Engineer: The target is the growth inhibitor PemK from Alphaproteobacteria: MLYYPRPGEILICRYDEVVIEPEMRKARPALVVGPRLRRRGRLVTIVPLSTTDPEPPKAYHCRIALAEPLPLPFDSPVMWAKCDLVSSVSLDRLDRFKLPRRRGDQGRQWATGRVEPAQLRDVRAAILCGLGLDSLTKWL

The starting binder is an antibody Fv: VH: QVQLQQWGAGLLKPSETLSLTCAVYGGSFSRYIWSWIRQPPGKGLEWIGEIYQKKYRYYNPSLKSRVTMSVDTSKNQFSLKVSSVTAADTAVYFCARLAKGANFPDVWGKGTTVTVSS VL: QSVLTQPPSASGTPGQRVSISCSGSSSNIGLNSVWWYQQLPGTAPKLLIFYNDQRPSGVPDRFSGSKSGTSASLAISGLRSEDEADYYCAAQDRSLGLWVFGTGTKVTVL

Modelled complex:
């Protein structure tokens, strides 16, 4: 990563093959939900995003609709934040999305996603629900 | 700017299939999610479903078994079918564009009155 | 199906303040922001308030919204005859994965 991502950014998160099921196994979009904390080192707090609809949706699932779809293959206009899977990961697992090179470009272009502040608040409410802290959502 | 024009049969018998079409003018079709919303007489609004190109569909669970939405990208049109209609399906049906970001209805068609007779 | 509950009617004279309540649950208003729509007779709904308290361009500042807990409120100050309409709150519902709307409030200007 060229920088420390801020809350509300969406990046690609690469999971290691040593991950044990039912943990996330594949590279997938992740939403940054926590701030940079002093003396924490290179850890980032995220929730994974999925295009698979939960059946049924739960309070710890949050529907995310993006103003600009993520690059292929993650170009669904709607994704679900699985906020029961909130975790801290190494910054080295995170990257921006690669864009196709255009004729005449000297370097590869990169993209990140971003949710609106109200969407981030809704995700944080779902995280609280996933932690059994539903009563605290009113303070968001 | 963006305008939605909708049409379809307004009078149906029970067990028939409701079919409505909405055409999009003066704006992008492919970059937005499109929706159908209905309003029974004297009642509130009910979200029916939404569609994005041929990549994504989501329907109200209470209607899912009877609802199909489709797009025709060459004509900038999207359509609603509701099978096996009853008097409970009598309503004004609106097509709508969902605003990017929060995906709320921000541009609406004028509505089509659908009546299911006895 | 879940709905948001509103009083069926509200009234005031020109210049007065009218408030419309919207009651939901933890799965909708408790966890998500609230939208408000105005529906003039014979027309489609028009967005009035989004994200609890924000106004789109062109909506007068006499319209305001608020949210507390599982309830929301729309206030119309300086009531005018053109405000006579039906008003609907809306929110996404997490357990359904869709938008739910209020039962509607008819505002009458006396």

Where do they meet?

Analyst: Structures and outcomes here are computed rather than measured, with each effect judged by comparing modelled interfaces. H: and L: mark the antibody's heavy and light chains, target residues have no prefix, and numbering is sequential along each chain.

The heavy chain covers a hydrophobic patch at P77 and V78, with salt bridges to nearby R63, E68 and D75. The light chain reaches the loop around A59 and a helical surface that includes A118, R121, D122 and C129.

Engineer: What does the first trial, H:Y52→R + L:G97→E, do?

Analyst: It is predicted to bind far worse, so the start remains the baseline. H:Y52 in CDR-H2 rests against P77, while L:G97 in CDR-L3 grazes P57, R63 and W80. Aromatic rings pair well with proline, so losing the tyrosine may hurt, but the mutant cannot be placed reliably and neither mutation is isolated.

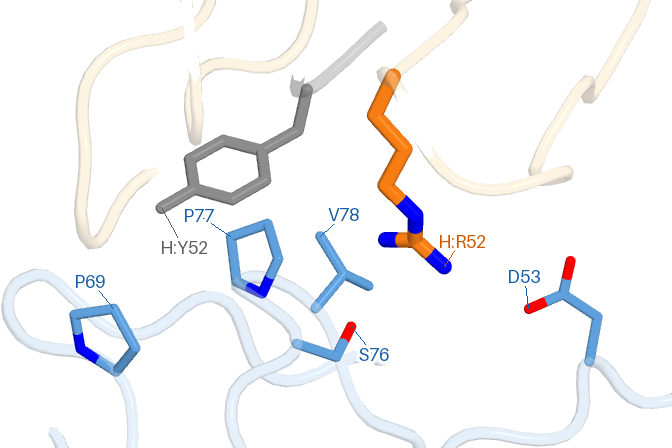
H:Y52→R is shown near P69, P77 and V78, with the old side chain gray, the new one orange and target residues blue. These views use one predicted model apiece and draw its polar contacts as dashes; only those that persist from model to model count as bonds in the text.

Engineer: And L:L31→Y + L:S95→Y?

Analyst: Predicted binding is far worse, and both are dropped. L:L31 in CDR-L1 lies against C129 and T137, and L:S95 in CDR-L3 just reaches P57. The tyrosines may be too bulky, though there is no dependable mutant complex to confirm that.

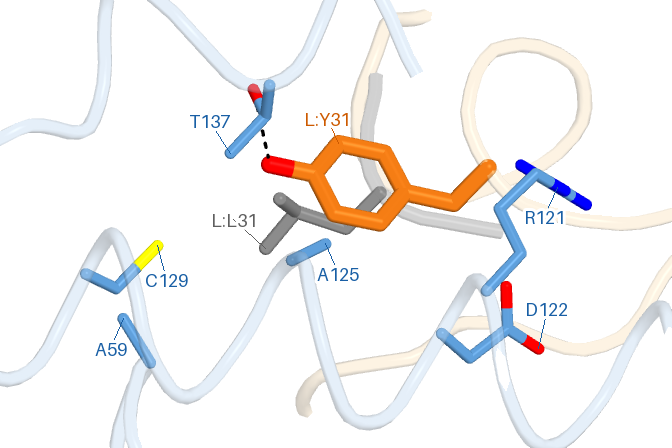
L:L31→Y is shown with target residues A59, A125, C129 and T137.

Engineer: How about H:I33→L + H:A102→K?

Analyst: This pair is predicted to bind better and becomes the baseline. In CDR-H1, isoleucine touches P77, whereas leucine covers V78 too. In CDR-H3, lysine lies against E116, where alanine has no lasting contact. Nearby, H:Y52 gains P69 and H:Y56 trades V78 for a hydrogen bond to D75, while contacts with D53 and A65 disappear. Better hydrophobic fit or a positive charge near E116 could explain the gain.

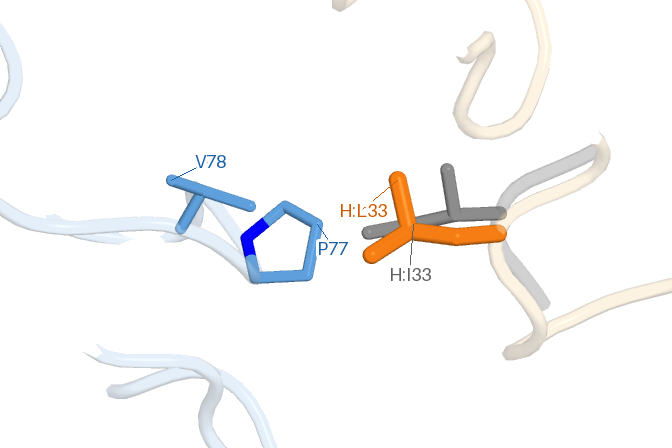
H:I33→L is shown beside target residues P77 and V78.

Engineer: What happens with H:Y58→S + L:R94→N?

Analyst: It is predicted to bind worse, so the baseline stands. H:Y58 in CDR-H2 hydrogen-bonds to S76 and leans on V78, while serine only brushes D53. In CDR-L3, asparagine keeps the arginine's hydrogen bond to the H61 backbone but gives up A59, A126 and the D122 backbone. Either shortened side chain could be responsible.

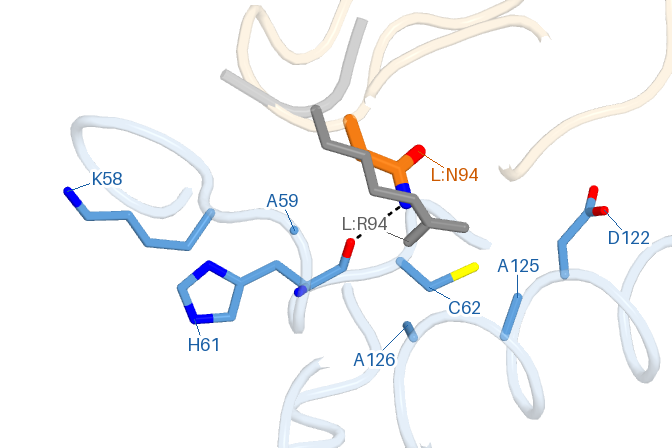
L:R94→N is shown with target residues A59, H61, D122 and A126.

Engineer: And H:K55→Y + L:S33→R?

Analyst: The prediction is far worse binding, and neither is kept. H:K55 forms a salt bridge with D75, which tyrosine cannot do. L:S33 sits at the edge of R121 and D122, where arginine might be crowded or repelled by R121. These are inferences, since the mutant's position on the target is uncertain.

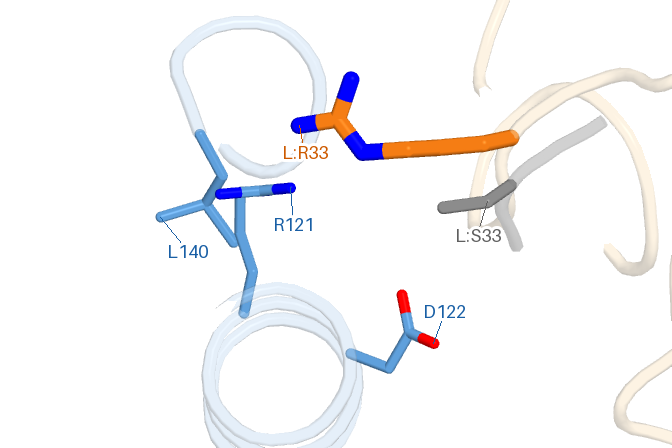
L:S33→R is shown near target residues R121, D122 and L140.

Engineer: What about L:L31→V + L:S33→E?

Analyst: That too is predicted to bind far worse and is discarded. Valine may fall short of the leucine's partners, C129 and T137, and glutamate could be repelled by D122 despite neighbouring R121. No trustworthy arrangement emerges to show the new contacts.

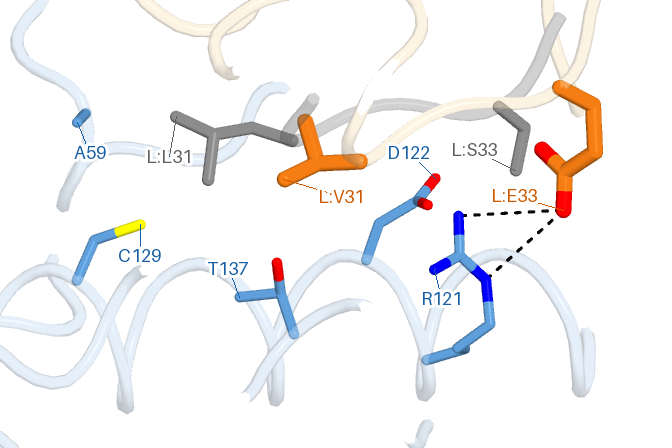
L:L31→V + L:S33→E is shown with target residues R121, D122, C129 and T137.

Engineer: How does H:Y58→R + H:K102→G fare?

Analyst: Predicted binding is about the same, so the baseline stays. Arginine exchanges the tyrosine's contacts at S76 and V78 for a salt bridge with D53. Glycine loses E116 and only skims A65 and Q119. The new bridge may offset the losses, helped by H:Y56 picking up V78.

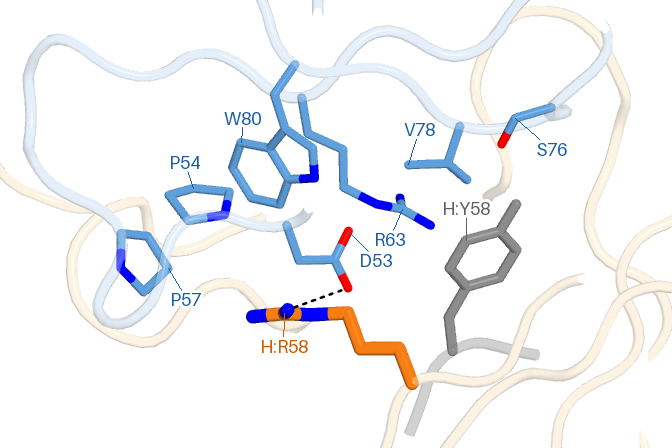
H:Y58→R is shown with target residues D53, R63, S76 and V78.

Engineer: What does L:R94→N + L:W99→T give?

Analyst: It is predicted to bind better, and both mutations carry forward. Asparagine gives up the arginine's reach to H61, D122 and A126, staying against A59 and hydrogen-bonding to its backbone. Neither residue at L:99 keeps in contact with the target. Elsewhere, E116 gains a salt bridge from H:K102 and a hydrogen bond from L:Y51, while H:K100 loses its bridge to E68.

The same asparagine appears in the unsuccessful pair with H:Y58→S, so the accompanying mutation matters. Threonine may act indirectly by changing how the loops settle.

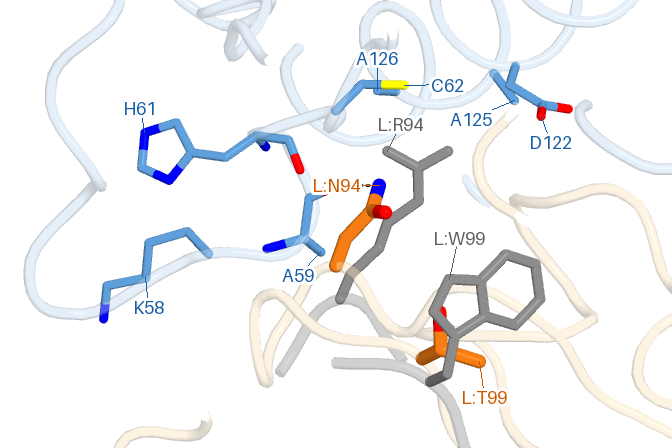
L:R94→N + L:W99→T is shown with target residues A59, H61, D122 and A126.

Engineer: And L:N32→S + L:N94→L?

Analyst: This trial is predicted to bind far worse and is set aside. Either residue at L:32 only grazes D122. Leucine at L:94 loses the hydrogen bond to the A59 backbone and makes only glancing contacts, which suggests that this loop's backbone needs a polar partner.

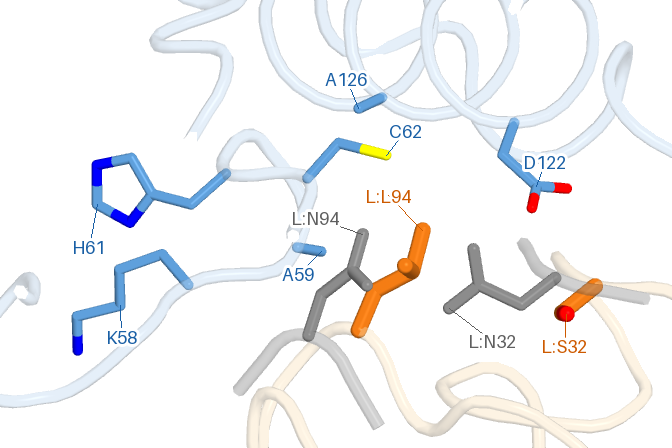
L:N32→S + L:N94→L is shown with target residues K58, A59, H61 and D122.

Engineer: What about H:Y58→L + L:N94→G?

Analyst: Far worse binding is predicted, leaving the baseline unchanged. The mutations remove the side chains that hydrogen-bond to S76 and the A59 backbone. That plausibly loosens both chains at once, but the modelled complex is too uncertain to read.

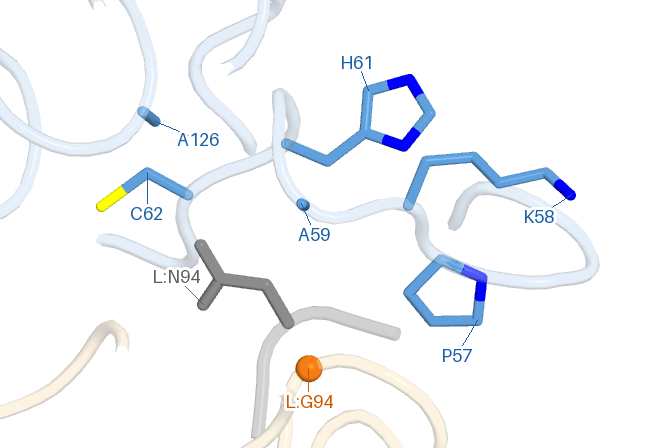
L:N94→G is shown near target residues P57, K58, A59 and H61.

Engineer: How about L:L31→Y + L:N94→S?

Analyst: It is predicted to bind far worse and is not retained. Tyrosine keeps the leucine's contacts with A59, C129 and T137, loses A125 and adds a hydrogen bond to D134. Serine still touches A59 but lacks the asparagine's bond to its backbone. The new hydrogen bond apparently does not make up for the other changes.

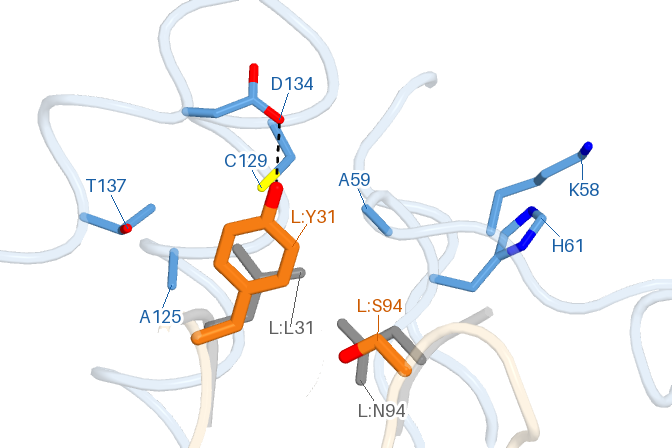
L:L31→Y + L:N94→S is shown with target residues A59, A125, C129 and D134.

Engineer: What happens with H:P105→F + L:Y51→D?

Analyst: Predicted binding is better, making this the baseline. Neither proline nor phenylalanine at H:105 holds a target contact. In CDR-L2, aspartate loses the tyrosine's hydrogen bond to E116 and most of its contact with A118. H:K100 regains its salt bridge to E68, while H:N103 loses a bond to the R63 backbone. These contacts do not readily explain the gain.

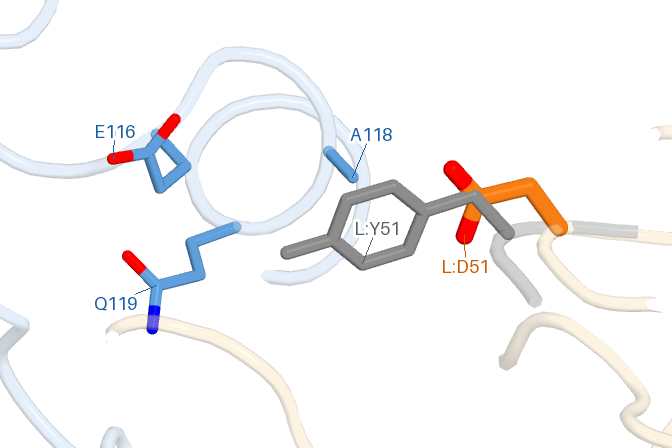
L:Y51→D is shown with target residues E116, A118 and Q119.

Engineer: And L:L31→I + L:N94→R?

Analyst: The pair is predicted to bind worse, so the baseline holds. Leucine sits against A59, A125 and C129, with its backbone bonded to R121, whereas isoleucine meets only T137. Arginine recovers D122 and A126 but loses the bond to the A59 backbone. Isoleucine branches close to the backbone, as valine does, and may fit poorly here, although its effect is not isolated.

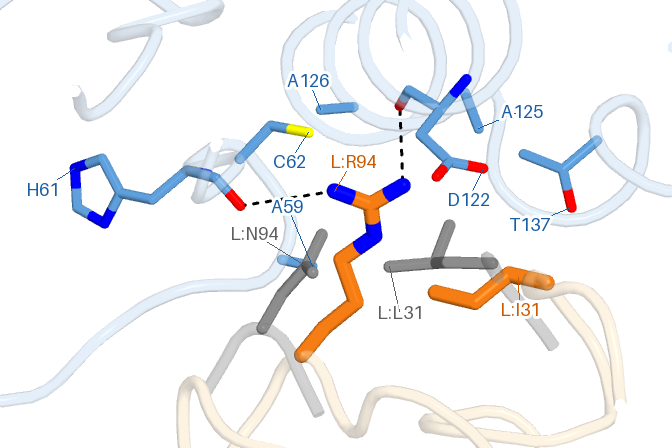
L:L31→I + L:N94→R is shown with target residues A59, H61, D122 and T137.

Engineer: What does H:Y56→R + L:G97→K do?

Analyst: It leaves predicted binding essentially unchanged and is not adopted. Arginine abandons the tyrosine's contacts along D75, S76 and P77 for a salt bridge with D53, close to the like charge of R63. Lysine, replacing a glycine that hardly reaches the target, lies against P54, P57 and W80, bonds to the P54 backbone and pairs with E55. Gains and losses seem to cancel.

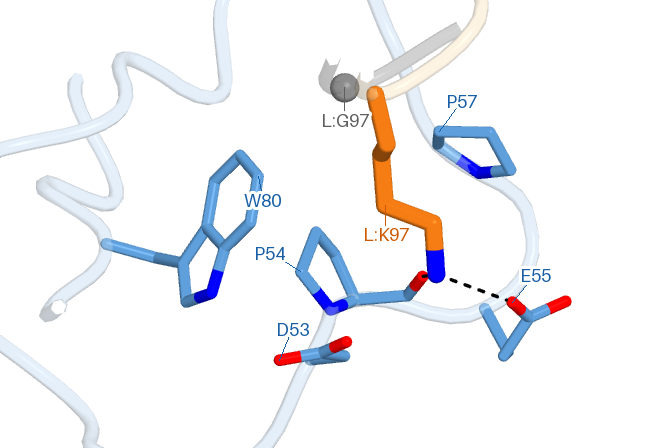
L:G97→K is shown with target residues P54, E55, P57 and W80.

Engineer: How does H:Y58→D + L:L96→R fare?

Analyst: It is predicted to bind about as well as the baseline, which stays. Aspartate loses the tyrosine's contacts with S76, P77 and V78 and sits near D53, another negative charge. Either residue at L:96 only brushes P57. H:Y56 shifts toward V78 and L:Q92 meets R63, but it is unclear why the losses cost so little.

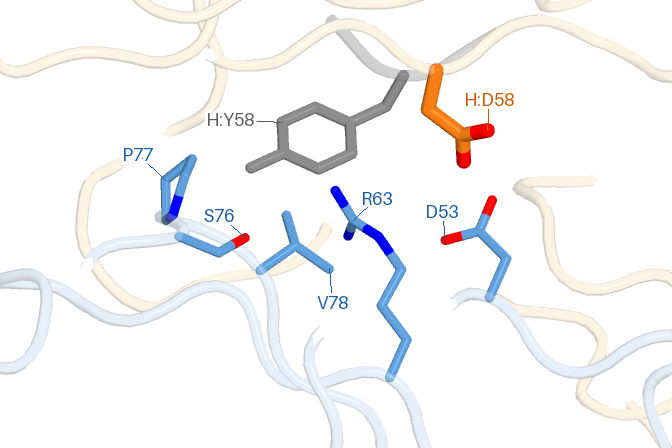
H:Y58→D is shown with target residues D53, S76, P77 and V78.

Engineer: Which design is best overall?

Analyst: The one carrying H:I33→L + H:A102→K + H:P105→F + L:Y51→D + L:R94→N + L:W99→T. It is predicted to bind far better than the start, with a confidently modelled interface.

Its sequence is: VH: QVQLQQWGAGLLKPSETLSLTCAVYGGSFSRYLWSWIRQPPGKGLEWIGEIYQKKYRYYNPSLKSRVTMSVDTSKNQFSLKVSSVTAADTAVYFCARLAKGKNFFDVWGKGTTVTVSS VL: QSVLTQPPSASGTPGQRVSISCSGSSSNIGLNSVWWYQQLPGTAPKLLIFDNDQRPSGVPDRFSGSKSGTSASLAISGLRSEDEADYYCAAQDNSLGLTVFGTGTKVTVL

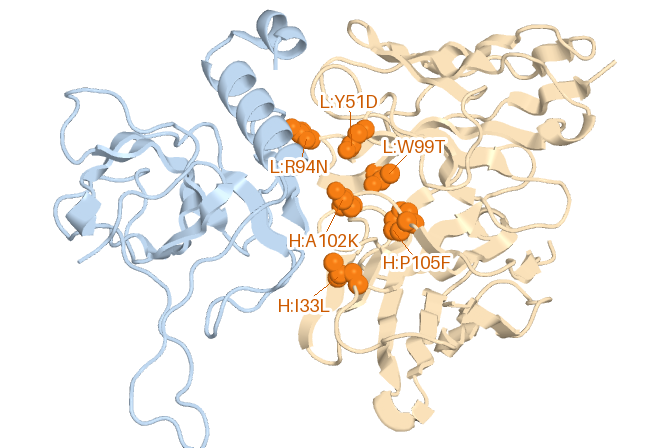
The final complex is shown with the target pale blue, the binder pale orange and side chains that differ from the start as orange spheres.

Engineer: So what does this target want from a binder?

Analyst: The predictions favor hydrophobic and aromatic cover over P77 and its neighbours, from H:L33, H:Y52 and H:Y56. Complementary charges surround it: H:E50 for R63, H:K55 for D75, and H:R31 and H:K100 for E68. On the light chain, they favor leucine at L:31 against A59, A125 and C129, and asparagine at L:94 for the backbone of A59 and H61. H:58 seems more tolerant, since pairs containing arginine or aspartate there break even. H:K102, H:F105, L:D51 and L:T99 belong to favored pairs despite little direct contact in the final model.

The predictions disfavor pairs that replace L:L31, put a charge at L:33, place leucine, glycine or serine at L:94, or remove H:Y52 or H:K55. Because every trial changes two positions, each single-residue preference remains an inference.